A surface that mixes arginines and lysines with exposed hydrophobic side chains poses an awkward chemical problem. A binder has to cover the greasy parts while compensating every charged or polar group that it takes away from water. The site here, built from helices and loops, belongs to a calcineurin-like phosphoesterase domain-containing protein from Bacillota, and the binder was a nanobody (VHH).

Target sequence, possibly one domain of the protein: MNIFAIGDLHLSFANPKPMDVFGDNWSDHPEKIRAAWESAVAPEDLVLIPGDISWAMYLEEAKQDLDYVASLPGTKVMIRGNHDYWWASVSKVRKALHPSIHVLQNDAITIGDVTIAGARGWDCPGGYMFDEHDRKVYEREVLRLQMSLDAAMKQKAKHLYVMLHYPPTNEKHQSSGFLEVLAQYPVDKVIYGHLHGKEGHRHALEGVHHGIEFHLTACDYLEFAPLKLT

Starting nanobody: DVQLVESGGGLVQPGGSLRLSCAASGFTFEIDIMGWFRQAPGKEREFIGAINLDTGSAFYAVSVKGRFTISRDNSKNTLYLQMNSLRPEDTAVYYCAALEREIGPGNFDQYWGQGTLVTVSS

Predicted complex (target, then binder):
Amino acid sequence: MNIFAIGDLHLSFANPKPMDVFGDNWSDHPEKIRAAWESAVAPEDLVLIPGDISWAMYLEEAKQDLDYVASLPGTKVMIRGNHDYWWASVSKVRKALHPSIHVLQNDAITIGDVTIAGARGWDCPGGYMFDEHDRKVYEREVLRLQMSLDAAMKQKAKHLYVMLHYPPTNEKHQSSGFLEVLAQYPVDKVIYGHLHGKEGHRHALEGVHHGIEFHLTACDYLEFAPLKLT
Amino acid sequence: DVQLVESGGGLVQPGGSLRLSCAASGFTFEIDIMGWFRQAPGKEREFIGAINLDTGSAFYAVSVKGRFTISRDNSKNTLYLQMNSLRPEDTAVYYCAALEREIGPGNFDQYWGQGTLVTVSS
């Protein structure tokens, strides 16, 4: 079993939302993603999707986008991103999903010898435009990450991977509550998304830091092909 | 009206024990996390521990792990904090909090009690 990652799919089949306003590279991005995914991912493989799956406002509208994801090879594990408004109740989402798709919220899942934990995350202190609303959300997301990691430790798998939708640091790569929580657990890899375009990508945290391997996996950063982690 | 009312604070000697209660009422939304925070004078609010209401699992800050235990009485809508092996550095105002389930990104309310003072002193 190989493990791949790709996030920020930004699907919108029911009510199309053009992504090419963010650059021409987004043109036909669902087709680009499918071609690369089908070429690389085997049916027995695992694909981690760290948020922003669909622009849909409601679960019923998201169904076409979720059917697209279900049609792709492999087992999928997803977390909620900041644009996944369709994801209101995790229990309703789980009932609507194809069996090949799993979601995490405040919990963890073990597939093979790897446990996957995750949280959306949020903007970290010390970044641009950080305010009291951001502090409220940030503090909650640090707790949610710890909740997911504690659940993961009860599953006793050999390997621990973490999904975040937001970067675990600010653009200056300063310490954060997310990094402090991650340091308390035997985390092998952290994958995340949210950062788009040339300017967003400049601040990506990549490589090994304090024994943890970090990857930005936003689909535009990956040129619309799943990143192989294994 | 949403209300969280803490009780059970007081003066206790080092090595002693204390049990805090948080009675919750007036919620019209789903709450997914309830927890305890503390604030010593002149310091920022510190996370102590919380319970995942979907799974019943509790988790704790490193500073209190193994000494503090969170439990809940669903029939009384009450959250408890059992504090054992208390130290002078545990002296603070302890706050109960409830976090409603997020509807959209960043769209949730959080509710705080008024706090109960715990003093650990010989």

Every complex was modelled, so both structures and outcomes are predictions rather than measurements. Each trial mutated the reference, meaning the best design up to that point, and was compared with it. Numbering runs sequentially along each chain and follows no antibody scheme.

## Trial 1: Two glutamines in CDR3

Leu99Gln/Arg101Gln scored far above the starting design and became the reference. Leu99 had rested against target Arg140, whereas Gln99 hydrogen-bonded to target Arg144. Arg101 had only grazed the target's Gln105 and Arg140, while Gln101 lay against target Ser89 and hydrogen-bonded to Gln105 and the backbone of Val90.

The pose also shifted, with binder Asp32 trading its salt bridge to target Arg140 for hydrogen bonds to Gln105 and Asn106. Neutral amides plausibly suited this polar, basic area, but the gain cannot be assigned to either mutation alone.

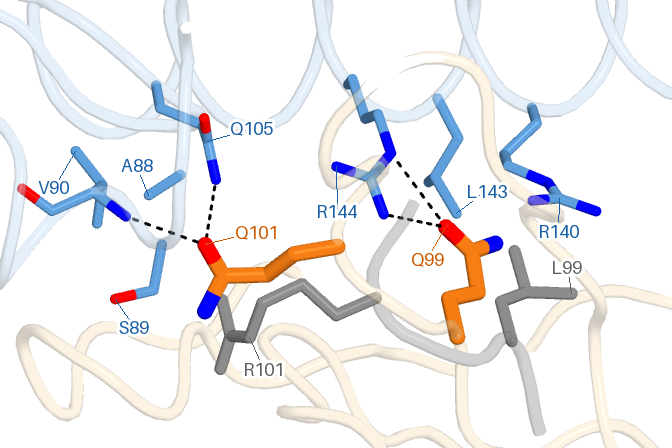
Leu99Gln/Arg101Gln, with old side chains in gray, new ones in orange and target residues, including Ser89, Val90, Gln105, Arg140 and Arg144, in blue. Dashes in these pictures mark polar contacts in a single prediction; the text follows the consensus of the predictions, so the two can differ.

## Trial 2: Positions 50 and 108

Ala50Trp/Phe108Asp was predicted to be severely damaging. Trp50 kept alanine's contact with target Met147 and reached Leu143, but binder Phe47 lost its own contact with that leucine. Asp108 formed a salt bridge with target Lys136 in place of phenylalanine's packing against Val137 and Arg140. An exposed ion pair may have been poor compensation for an aromatic ring, though the tryptophan could also have been responsible.

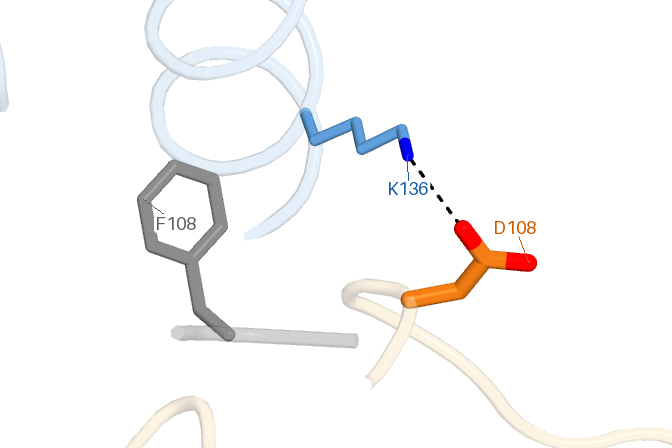
Phe108Asp beside target Lys136, with the old binder superimposed on the new pose.

## Trial 3: Aromatics at 52 and 99

Asn52Tyr/Gln99Trp scored far below the reference, and the variant could not be placed reliably on the target. Asn52 had hydrogen-bonded to the backbone of target Asn106, and Gln99 to target Arg144. Large rings may have disrupted this close polar fit, but there were no trustworthy new contacts to confirm it.

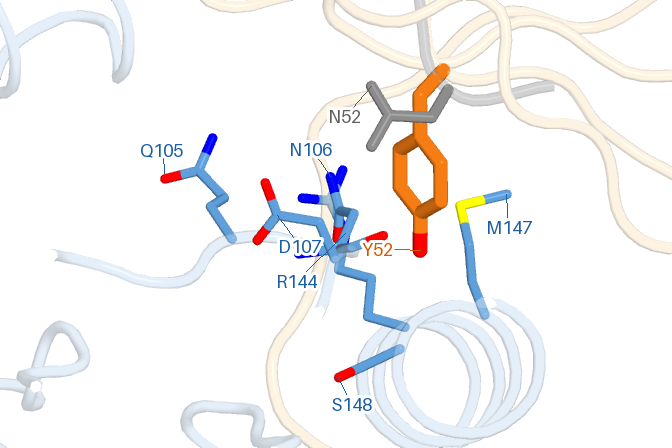
Asn52Tyr overlaid on the reference pose, near target Gln105, Asn106, Asp107 and Met147.

## Trial 4: Positions 33 and 50

Ile33His/Ala50Arg was predicted to impair binding greatly and gave no dependable complex. In the reference, both binder residues touched target Met147, and Ile33 also lay against target Asn106 and Arg144. Polar replacements probably suited the methionine poorly, and Arg50 would have brought positive charge toward an already basic helix.

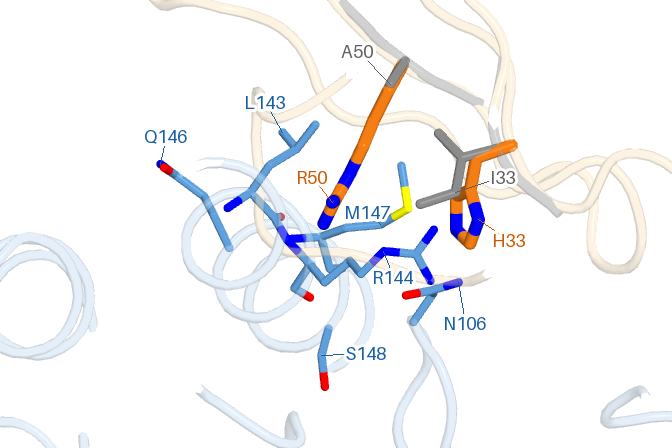
Ile33His/Ala50Arg placed on the reference pose, with target Asn106, Leu143, Arg144 and Met147.

## Trial 5: Positions 32 and 99

With Asp32Gln/Gln99Tyr, the design scored far below the reference, and its placement became uncertain. Asp32 had formed a salt bridge with target Arg144 and hydrogen bonds with Gln105 and Asn106, while binder Gln99 had bonded to the same arginine. Changing both of these partners, and removing a negative charge, may have undone the network.

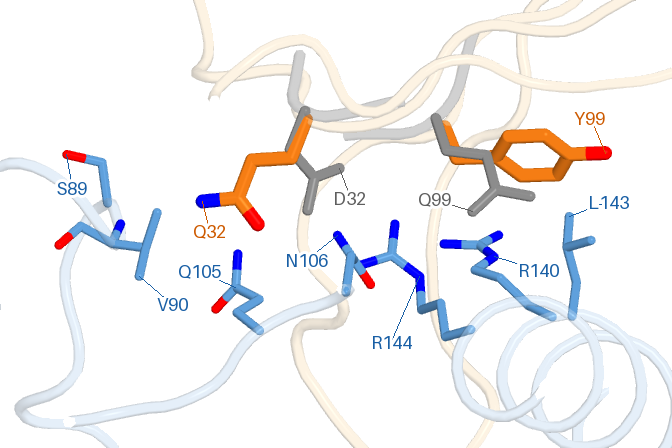
Asp32Gln/Gln99Tyr laid onto the reference pose, among target Gln105, Asn106, Arg140 and Arg144.

## Trial 6: Adjacent tryptophans

Phe108Trp/Asp109Trp was predicted to be highly damaging. Phe108 had packed against target Val137 and Arg140, while binder Asp109 had scarcely reached that arginine. No reliable pose emerged, so crowding of CDR3 by two neighbouring indole rings is only a possible explanation.

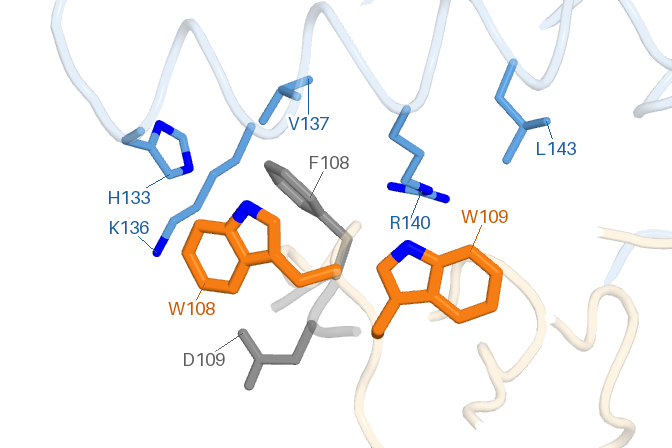
Phe108Trp/Asp109Trp with target His133, Lys136, Val137 and Arg140.

## Trial 7: Positions 32 and 108

Asp32Lys/Phe108Ser scored far below the reference and left the binding mode unresolved. Lysine reversed the charge that had paired with target Arg144, and serine removed the ring that had covered target Val137 and Arg140. Repulsion, lost packing or both could account for the result.

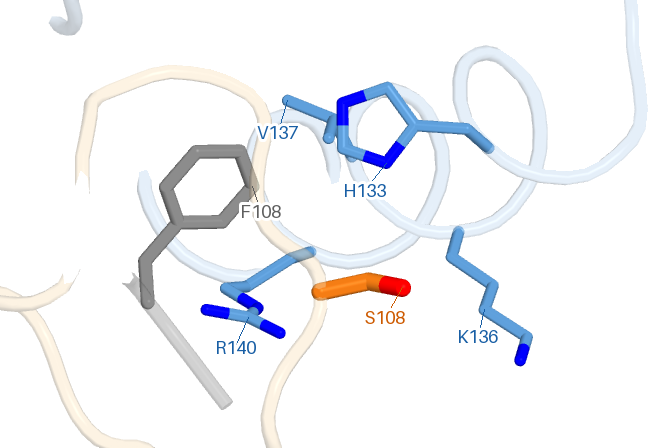
Phe108Ser superimposed on the reference pose, facing target His133, Lys136, Val137 and Arg140.

## Trial 8: Branched side chains in CDR3

Gly104Val/Pro105Ile was predicted to impair binding. The backbone of Gly104 had hydrogen-bonded to target Arg80, but Val104 made no persistent contact. Pro105 had touched target Met57 and Tyr85, and Ile105 lay against target Arg80, Asn82, Tyr85 and Trp122. Binder Glu102 also ended up near the like charge of target Glu141. Glycine and proline both shape turns, so an altered loop may have outweighed the broader packing.

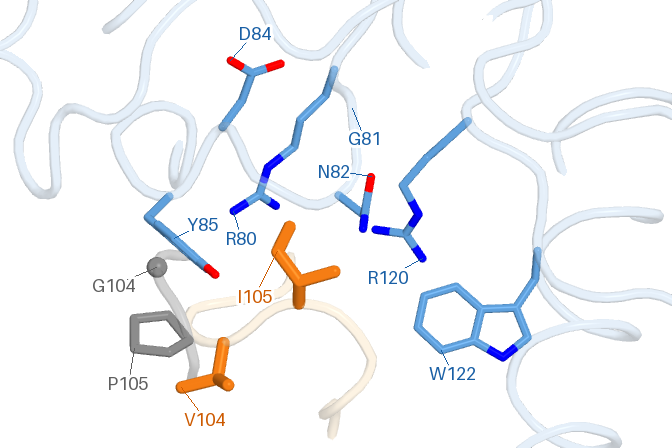
Gly104Val/Pro105Ile near target Arg80, Asn82, Tyr85 and Trp122, with the old binder laid onto the new pose.

## Trial 9: An isomer at 103

Ile103Leu was predicted to be tolerated, with no clear gain, and was not kept. Isoleucine had touched target Ala88 and Ser89, whereas leucine touched only Ala88, and binder Gly104 lost its backbone hydrogen bond to target Arg80. These contacts seemed to matter little, which suggests that losing the same bond did not by itself explain trial 8.

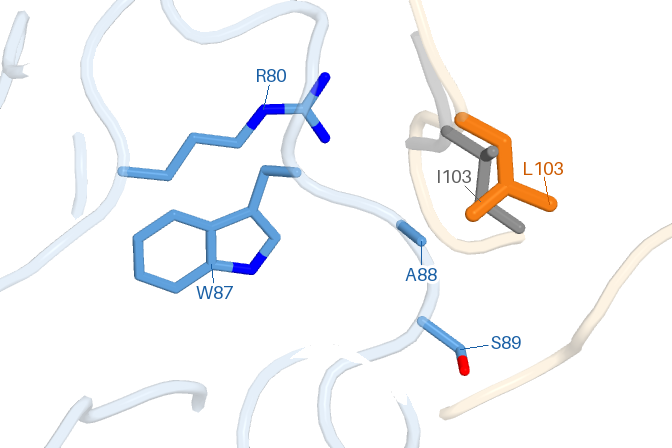
Ile103Leu beside target Arg80, Trp87, Ala88 and Ser89.

## Trial 10: Aspartate at 110

Gln110Asp was predicted to improve binding and was carried forward. In the reference, Gln110 had no stable partner on the target, but Asp110 formed a salt bridge with target Arg140. Because this mutation came alone, the credit was its own. It probably helped by adding a complementary charge without giving up an existing contact.

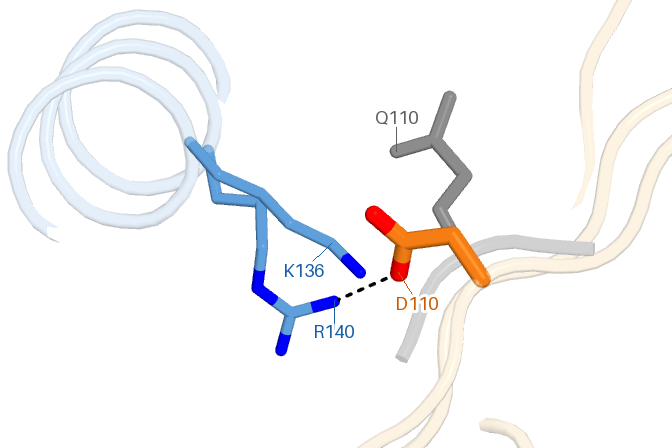
Gln110Asp with target Lys136 and Arg140.

## Trial 11: Asparagine at 109

Asp109Asn scored about level with the new reference, which stayed in place. Acid and amide alike only brushed target Arg140. Set beside the previous trial, this suggests that a negative charge mattered mainly when it was positioned to pair with a basic side chain.

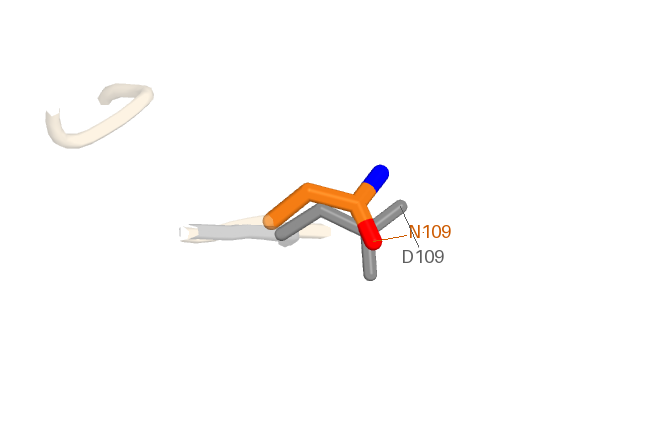
Asp109Asn, with no target residue near enough to be drawn.

## Trial 12: Positions 32 and 57

Asp32Glu/Ser57His was predicted to be tolerated but did not displace the reference. Glu32 preserved the salt bridge to target Arg144 and the hydrogen bond to Gln105, losing the one to Asn106. Ser57 had hydrogen-bonded to target Lys154. His57 instead lay against that lysine and bonded to target Asp150 and the backbone of Ala151.

Elsewhere, binder Phe59 gained contact with target Leu143, while binder Ala58 lost a backbone hydrogen bond to target Lys154. Gains and losses may simply have cancelled.

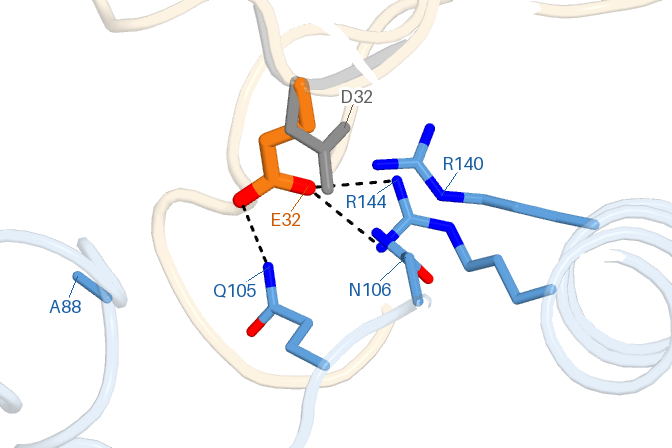
Asp32Glu among target Gln105, Asn106, Arg140 and Arg144.

## Trial 13: Two charge reversals

Asp32Arg/Asp54Lys was predicted to impair binding severely, and no credible pose was found. Asp54 had only skimmed target Val90, whereas Asp32 had been paired with target Arg144. Setting arginine against arginine is the likelier cause, in line with trial 7, although neither trial isolated position 32.

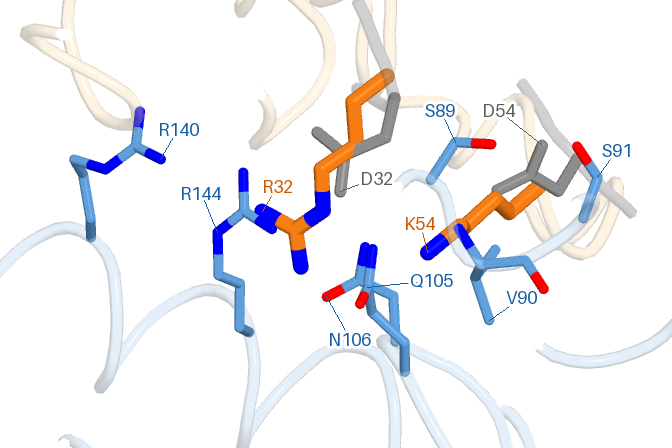
Asp32Arg/Asp54Lys overlaid on the reference pose, near target Val90, Gln105, Asn106 and Arg144.

## Trial 14: Positions 59 and 105

Phe59Arg/Pro105Trp scored far below the reference. Arg59 kept phenylalanine's packing against target Gln146 and Asp150, and added contact with Met147, a salt bridge to Asp150 and a hydrogen bond to Tyr185. Trp105 retained proline's contact with target Tyr85 and reached Met57.

These local gains do not explain the result. The cost may have come elsewhere, since binder Asp32, Ile33 and Ala50 lost contacts with target Gln105, Asn106 and Met147, respectively.

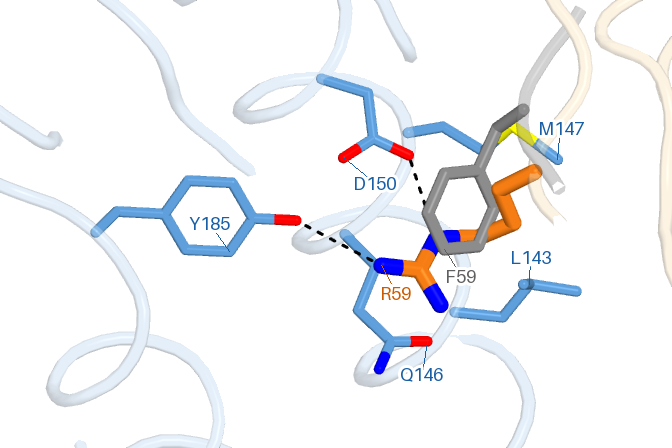
Phe59Arg with target Leu143, Gln146, Met147, Asp150 and Tyr185.

## Trial 15: Positions 30 and 57

Glu30Tyr/Ser57Glu was predicted to be advantageous, and both mutations entered the reference. Glu30 had rested against target Ser89, and Tyr30 settled against Ala88. At binder position 57, a hydrogen bond to target Lys154 became a salt bridge. Binder Gln101 also moved its hydrogen bond from the backbone of target Val90 to that of Ala88. The ion pair is an appealing explanation, but the tyrosine and the rearrangement around it may have contributed as much.

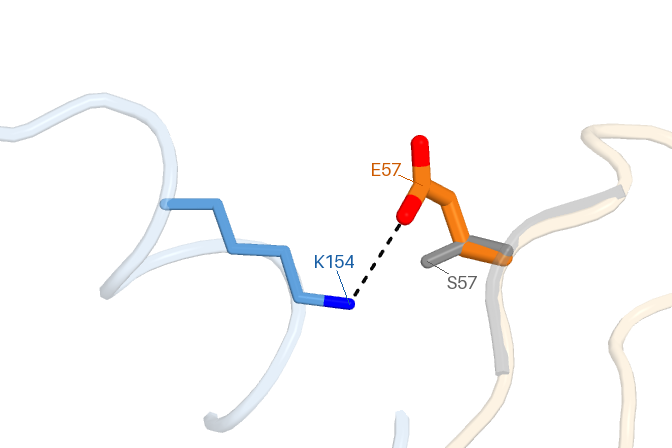
Ser57Glu beside target Lys154.

## Trial 16: A shorter amide at 101

Gln101Asn scored below the reference. Both amides hydrogen-bonded to the backbone of target Ala88, but asparagine bonded to target Arg80 where glutamine had reached Gln105. Glutamine's extra methylene probably let it span the target's Ala88 and Gln105 loops, a link that the new bond did not appear to replace.

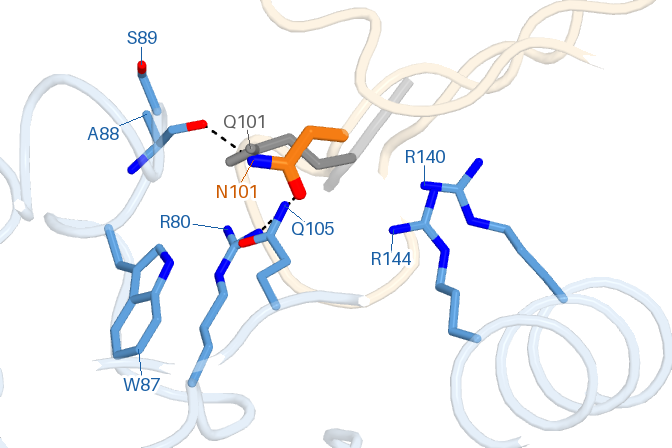
Gln101Asn among target Arg80, Ala88, Ser89 and Gln105.

## Trial 17: Phenylalanine at 99

Gln99Phe was predicted to leave binding about unchanged, so glutamine stayed. Gln99 had touched target Arg140 and hydrogen-bonded to Arg144, while Phe99 packed against target Arg140 and Leu143. The backbone of binder Glu100 switched its hydrogen bond from target Arg140 to Arg144, perhaps filling in for the lost amide. A ring could therefore fit at 99 in this background, which cautions against blaming trials 3 and 5 on that position alone.

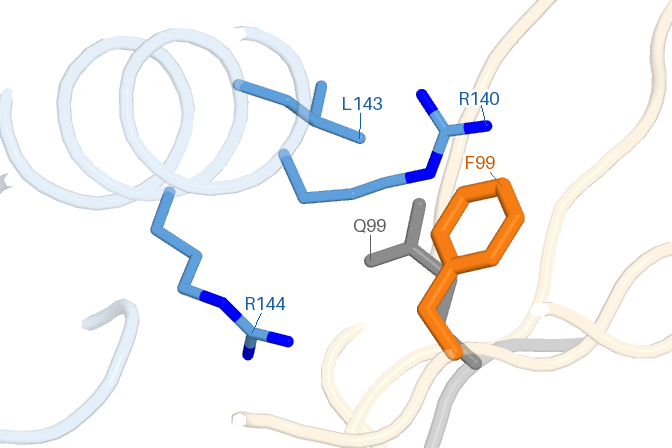
Gln99Phe with target Arg140, Leu143 and Arg144.

## What this target wants

The best design overall came from trial 15. It carried Glu30Tyr/Ser57Glu/Leu99Gln/Arg101Gln/Gln110Asp, scored far above the start and had a confidently predicted interface.

Final nanobody: DVQLVESGGGLVQPGGSLRLSCAASGFTFYIDIMGWFRQAPGKEREFIGAINLDTGEAFYAVSVKGRFTISRDNSKNTLYLQMNSLRPEDTAVYYCAAQEQEIGPGNFDDYWGQGTLVTVSS

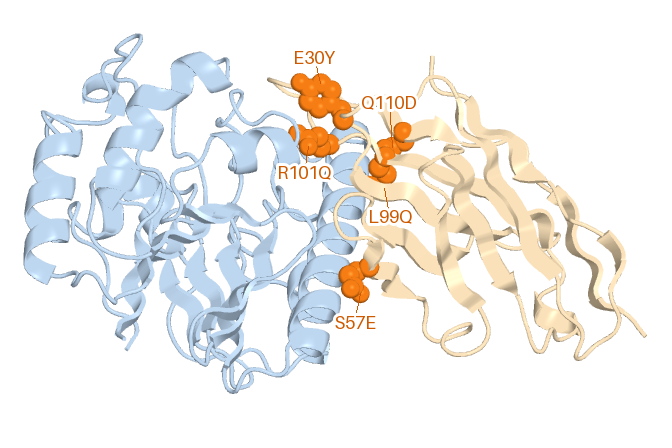
The whole final complex, with the target in pale blue, the binder in pale orange and side chains that differ from the start as orange spheres.

The predictions favored acids placed directly opposite the target's basic residues: binder Asp32 against Arg144, Asp110 against Arg140 and Glu57 against Lys154. Binder Asp54 and Glu102 added salt bridges to target Arg94 and Arg120. For the target's loops, the models favored amides on the binder, with Asn52 bonding to backbone and glutamine preferred over the shorter asparagine at 101.

Hydrophobic packing carried much of the rest. Binder Ile33, Phe47, Ala50 and Phe59 covered the patch around target Leu143 and Met147, and binder Phe108 lay along the target helix from His133 to Arg140. There was some freedom at binder positions 99 (glutamine or phenylalanine), 103 (isoleucine or leucine) and 109 (aspartate or asparagine).

The predictions argued against losing the acid at binder position 32, enlarging 50 or 52, making 33 or 59 polar, and replacing Phe108 or the Gly104 and Pro105 pair, though all these warnings rest on double mutations. Overall, they favored a binder that keeps its hydrophobic contacts intact and surrounds them with acids and amides long enough to reach a specific partner.